Nanobody designs against a Pseudomonas DUF2218 domain-containing protein

The nanobody covered a mostly helical surface of the Pseudomonas DUF2218 domain-containing protein, where acidic and basic side chains lay beside a hydrophobic patch. All structures and binding outcomes here are predictions, with no measurements behind them.

Target sequence: MTISTARITTATPSRYITRLCKHWGHKFEVTFDEQKGLIQFPAGTCQLEAQDGVLLAKIEFPSEDLEKMEEVVADHLQRMGSGEALIIEWARA

Starting nanobody, numbered sequentially rather than by an antibody scheme: EVQLVESGGGVVQPGRSLRLSCAASGFTLNDYYMHWVRQAPGKGLEWIGNITTRGKTFYNPSLKSLVTISRDDSTNTLYLQMNSLRAEDTAIYYCARGDPDDVFFSISYFDYWGKGTLVTVSS

Folding the sequences together gives this model.
């Protein structure tokens, strides 16, 4: 299992957590509030945390799946933002 | 209505290159993950690779050095460039539309398929 994180500048981090977790709650097991979210995928997890002006994203997957899941999570976060252009840069642990 | 039409197949000699096209209508290509899949005679479906909504490509590791996927948003067309073709690359080649929420890139979850274009690699 390998960890990748992104620190995403946004004025509305809680909105991304809520919208993404509601969106994926139809397919996966999710828990969330305005400050934190956890999405449980078959092979790993995505954790979200709202801070002042920042959305923290942390994914944990087998190394062979990590690049794919980085793209999938980033793509979905960008779609939740109603046209806000996010800068999402992943850092591996 | 969603339609995918592959073209560019035919008979080619080993070692040559070929570019396949997939014209899409009824939807915008870059709103979906688009995939190429092939089926050799008497074999099962083999995933070749895809292009994501952001334009990133992922490939079957066994084919990675031989293929390139791209798209042209202005013509709503998906491409598969194949290089150094071999007899084992003889197959029907399909383009298929994937759901971005399908985190597995699983062939069983692709919702629309073209009819395929035949590529025969023969001397």
């Amino acid at each position: 299992m390998t960890i990748s994180t992104a620190r995403i500048t946004t004025a509305t981090p809680s909105r991304y957590i809520t919208r993404l977790c509601k969106h994926w709650g139809h397919k996966f097991e999710v828990t969330f509030d305005e400050q934190k979210g956890l999405i449980q995928f078959p092979a790993g997890t995505c954790q979200l945390e709202a801070q002042d002006g920042v959305l923290l994203a942390k994914i944990e997957f087998p190394s062979e799946d990590l690049e794919k899941m980085e793209e999938v999570v980033a793509d979905h976060l960008q779609r939740m933002g109603s046209g806000e252009a996010l800068i999402i840069e992943w850092a591996r642990a | 209505e969603v339609q995918l039409v592959e073209s560019g197949g035919g008979v080619v000699q080993p070692g040559r290159s070929l570019r396949l096209s997939c014209a899409a209508s009824g939807f915008t290509l870059n709103d979906y993950y688009m995939h190429w899949v092939r089926q050799a005679p008497g074999k099962g479906l083999e995933w070749i690779g895809n292009i994501t909504t952001r334009g990133k490509t992922f490939y079957n590791p066994s084919l990675k050095s031989l293929v390139t996927i791209s798209r042209d948003d202005s013509t709503n067309t998906l491409y598969l460039q194949m290089n150094s073709l071999r007899a084992e690359d003889t197959a029907i080649y399909y383009c298929a539309r994937g759901d971005p929420d399908d985190v597995f890139f699983s062939i069983s979850y692709f919702d629309y398929w073209g009819k395929g274009t035949l590529v025969t690699v023969s001397s």

The first design, Y33K in CDR1, was modelled as a weaker binder than the start, which remained the incumbent. Binder Y33 had hydrogen-bonded to target D75 and packed against it. The variant could not be placed reliably, but a flexible positive charge was apparently no substitute for the ring and hydroxyl.

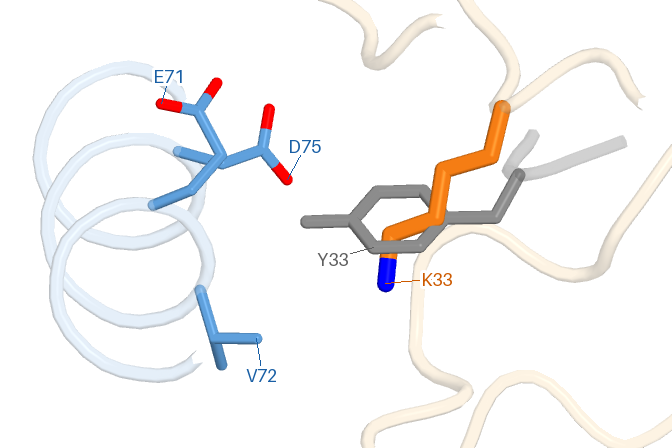
Y33K beside target E71, V72 and D75, with the old side chain gray, the new one orange and target residues blue. Throughout, dashed lines are the polar contacts of just the one model drawn; a bond that most other predictions lack is treated as absent in the text.

Following F58Y in CDR2 and F105G in CDR3, the complex was predicted to be less stable than the incumbent's. Binder F58 had lain against target E67, K68 and E71, and binder F105 against K68. With paired changes and no dependable structure, neither the added hydroxyl nor the deleted ring could be singled out.

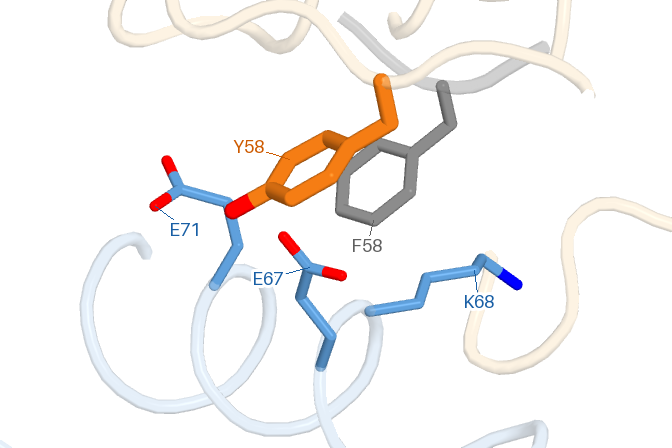
F58Y beside target E67, K68 and E71.

The binder with F58S was a weaker computed hit than the incumbent. Its placement was uncertain, but serine was probably too small to cover the hydrocarbon stems of target E67, K68 and E71 as phenylalanine had.

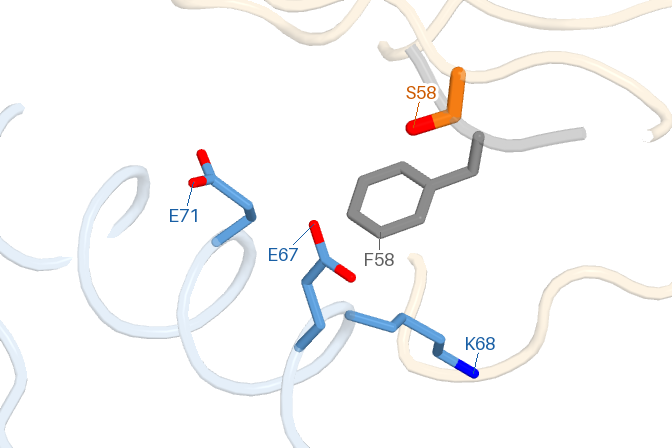
F58S beside target E67, K68 and E71.

The design with V103I and F105W, both in CDR3, was predicted to engage the target far more strongly and became the incumbent. Binder I103 kept the backbone hydrogen bond to target K68 and the packing on F28, while trading M69 for F41. Binder W105 still rested on target K68, and binder D101 lost its salt bridge to target R79. Larger hydrophobic side chains plausibly filled the interface better, though this design could not divide the credit.

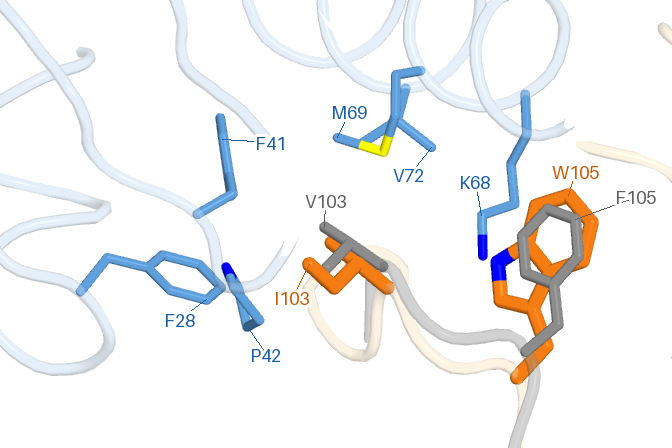
V103I and F105W among target F28, F41, P42, K68, M69 and V72.

With R54I in CDR2, predicted recognition was far poorer than in the incumbent. Binder R54 had formed a salt bridge with target E71 and lain along A74 and D75. No trustworthy structure emerged, but a short, uncharged side chain presumably suited this acidic stretch of helix badly.

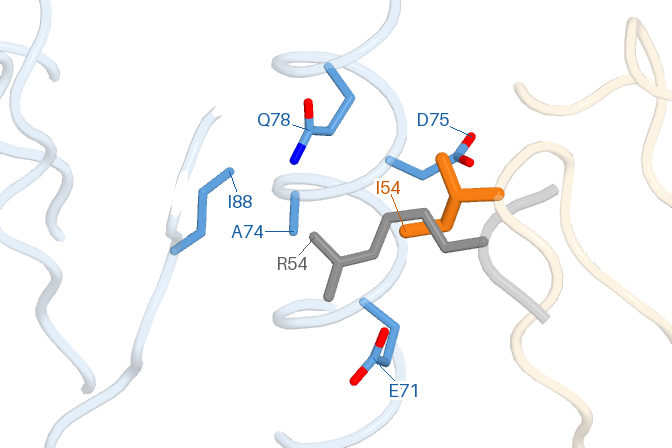
R54I near target E71, A74, D75, Q78 and I88.

The CDR3 variant P100L, modelled with the target, seemed about equal to the incumbent and was not kept. Binder P100 had only grazed target D75 and H76. Leucine packed against target R79 and made a backbone hydrogen bond to H76, but binder D101 lost its own bond to H76 and its packing on target H23. The gains and losses may have cancelled.

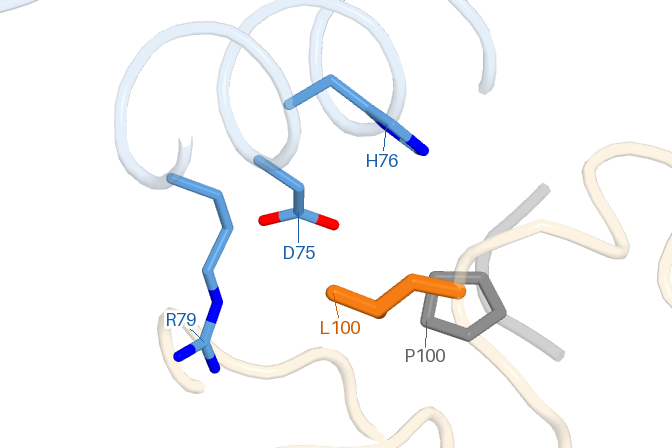
P100L near target D75, H76 and R79.

Following I103L, the complex was computed to be more stable, and this design became the incumbent. Leucine kept isoleucine's contacts with target F28, F41 and K68 and also reached M69, suggesting that its shape fitted the hydrophobic patch better. Elsewhere, binder D101 gained a salt bridge to target K27, and binder F104 left target P42.

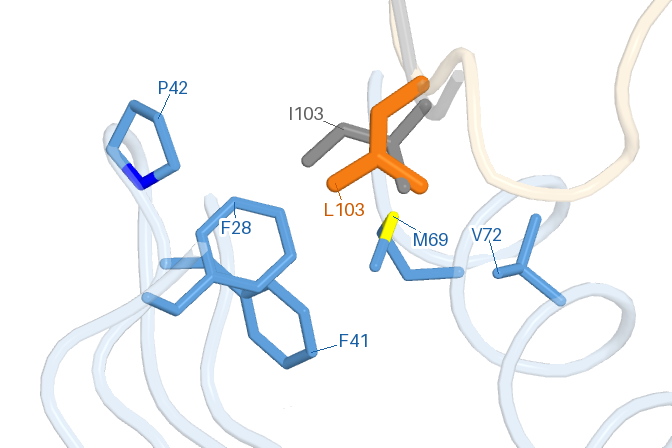
I103L among target F28, F41, P42, M69 and V72.

The binder with K56N in CDR2 and L103V was a far weaker predicted hit than the incumbent. Asparagine hydrogen-bonded to target E71 but gave up lysine's salt bridge and packing with E67. Valine no longer reached target F41, and binder D101 lost its bridge to target K27. Either change could have contributed.

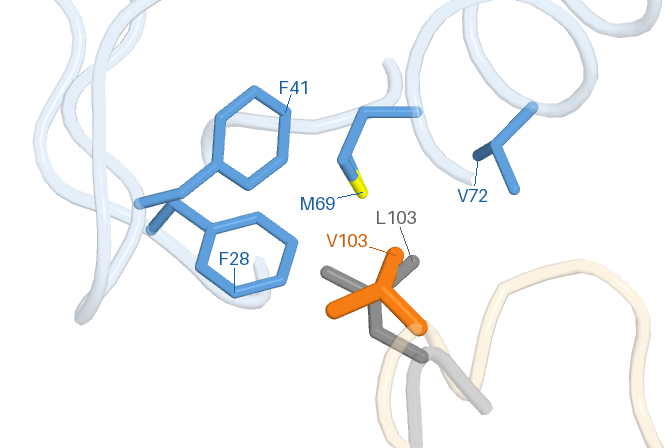
L103V among target F28, F41, M69 and V72.

With L103V alone, the binder was expected to engage the target less strongly than the incumbent. Valine touched the same target residues as leucine, so its own contacts did not explain the drop. Binder D101 again lost its bridge to target K27, while binder F104 regained target P42. The steeper fall of the paired design suggested that K56N had carried a cost of its own.

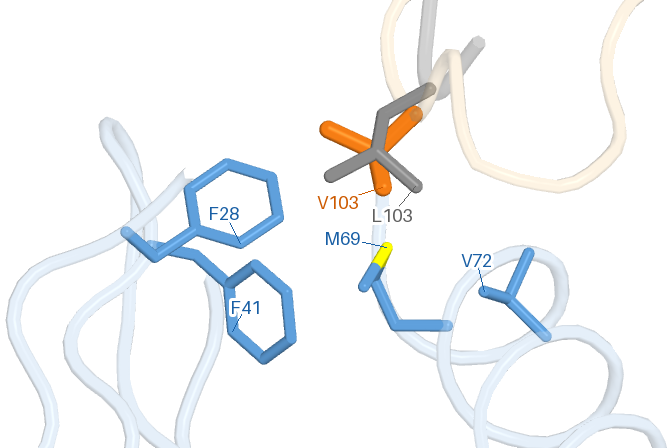
L103V beside target F28, F41, M69 and V72.

In the Y33R variant, computed recognition was far poorer than in the incumbent. The binder's position was unresolved, leaving no new contacts to compare with tyrosine's hold on target D75. As with lysine, a charge complementary to the aspartate did not appear to be enough.

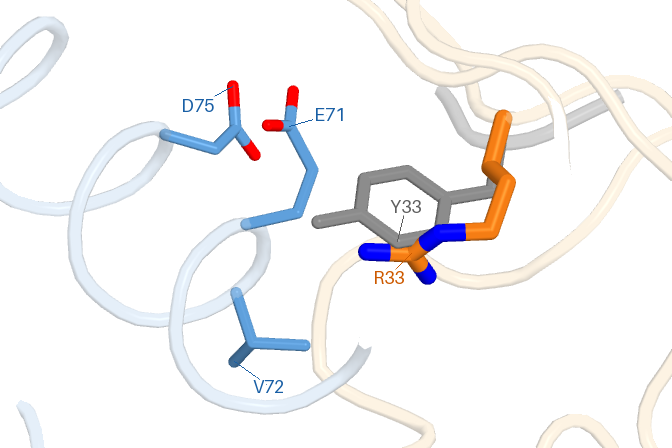
Y33R beside target E71, V72 and D75.

The Y33H variant was modelled as a much weaker binder than the incumbent. Histidine still packed against target D75 but made no hydrogen bond to it, and binder D101 lost its bond to target W24. New contacts from binder R54, P100 and F104 did not compensate. The reach of tyrosine's hydroxyl probably mattered, beyond simply having a ring there.

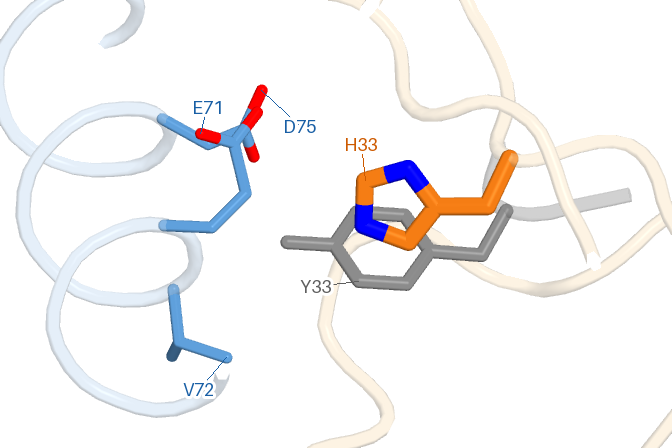
Y33H beside target E71, V72 and D75.

Following T53P in CDR2, the predicted complex was less stable than the incumbent's. Threonine had hydrogen-bonded to target D75, whereas proline, which has no hydrogen to donate, merely rested against it. That loss likely outweighed the new packing of binder R54 on target E71.

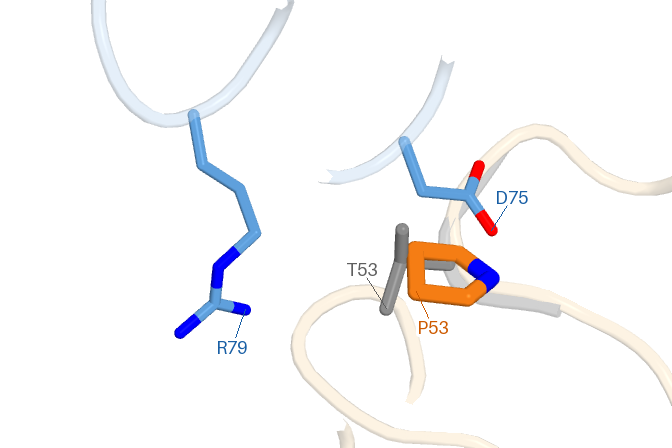
T53P beside target D75 and R79.

The binder with T53R was a far stronger predicted hit and became the incumbent. Arginine replaced the hydrogen bond to target D75 with a salt bridge and packed along both D75 and R79. This put it near the like charge of target R79, but that residue gained a salt bridge with binder D31 and a backbone hydrogen bond with binder N30. The new network apparently outweighed both the repulsion and the loss of the bridge between binder D101 and target K27.

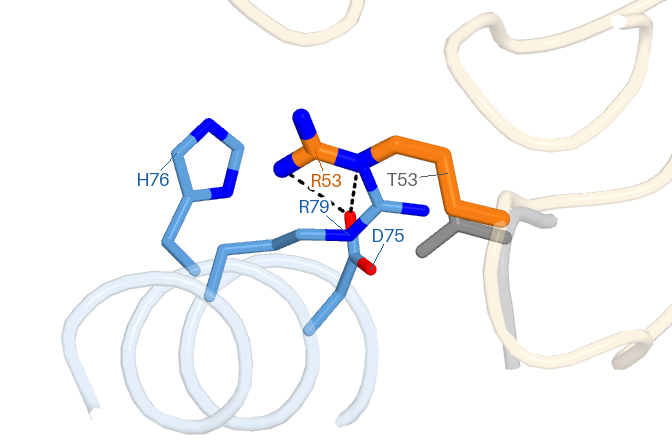
T53R beside target D75, H76 and R79.

The R53E variant was computed to engage the target far less strongly than the incumbent. Glutamate formed a salt bridge with target R79 but set a negative charge beside D75, and binder N30 and D31 lost their hold on R79. Of the opposite charges within reach, target D75 seemed the more important one for this position to complement.

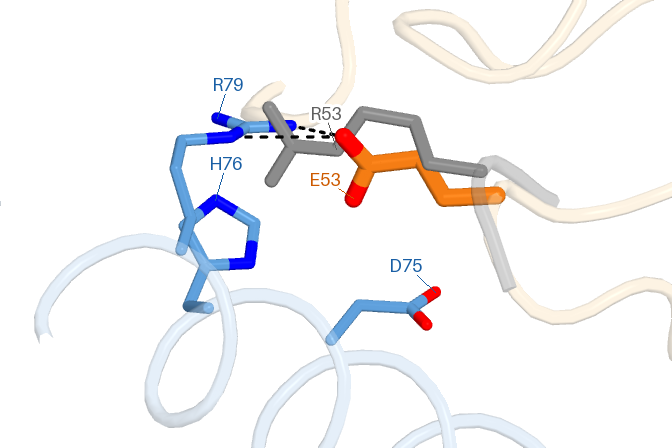
R53E beside target D75, H76 and R79.

In the W105F variant, predicted recognition was poorer than in the incumbent. Both rings lay against target K68, and binder R54, D101 and L103 even gained contacts, so the contacts alone did not account for the result. Tryptophan's broader face may have covered the lysine better. This reversal suggested that F105W had contributed to the earlier paired gain.

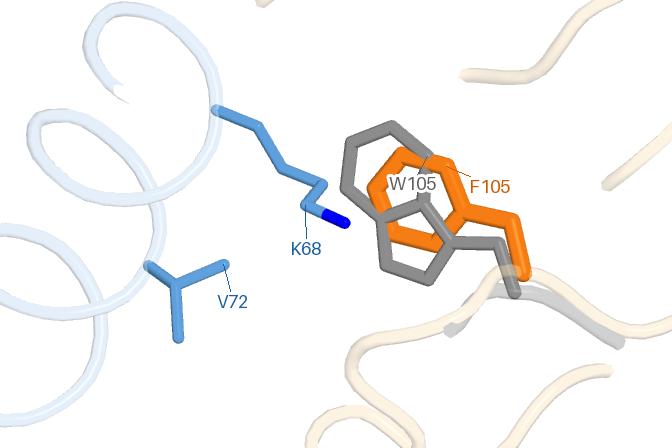
W105F beside target K68 and V72.

The design with F58Y and P100I was modelled as a far weaker binder than the incumbent. Binder F58 had covered target E67, K68 and E71, while binder P100 had only brushed target H76. The variant gave no credible arrangement to inspect. Both designs containing F58Y had fared worse, but that change was never tried alone.

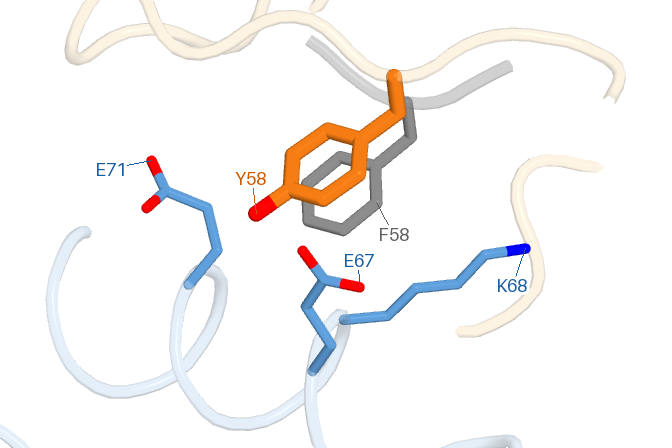
F58Y near target E67, K68 and E71.

The best design overall carried T53R, V103L and F105W relative to the start. Its interface was modelled with confidence, and it was predicted to bind far better than the starting nanobody.

Final sequence: EVQLVESGGGVVQPGRSLRLSCAASGFTLNDYYMHWVRQAPGKGLEWIGNITRRGKTFYNPSLKSLVTISRDDSTNTLYLQMNSLRAEDTAIYYCARGDPDDLFWSISYFDYWGKGTLVTVSS

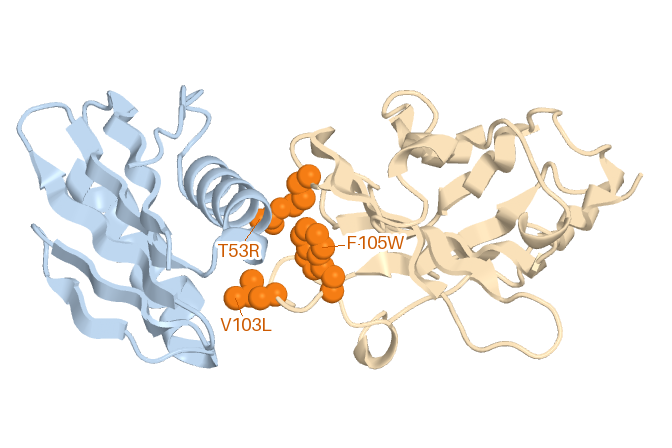
The whole final complex, with the target pale blue, the binder pale orange and the side chains that differ from the start as orange spheres.

Against the target's acidic E67, E71 and D75, the predictions favored long, positive side chains in CDR2: binder K56, R54 and R53, respectively. Binder Y33 supplied a ring and a hydrogen bond to target D75, while binder N30 and D31 met target R79. In CDR3, they favored leucine at 103 against target F28 and F41, and tryptophan at 105 over target K68. Binder F58 added aromatic packing, and binder T52 and D101, never varied, hydrogen-bonded to target E71 and to H23, W24 and H76, respectively.

The predictions argued against lysine, arginine or histidine at binder position 33, proline or an acid at 53, serine at 58, and smaller side chains at 103 or 105. They also disfavored replacing the arginine at 54 with isoleucine and, less directly, losing the lysine at 56. Leucine at 100 offered no predicted gain, and tyrosine at 58 remained suspect.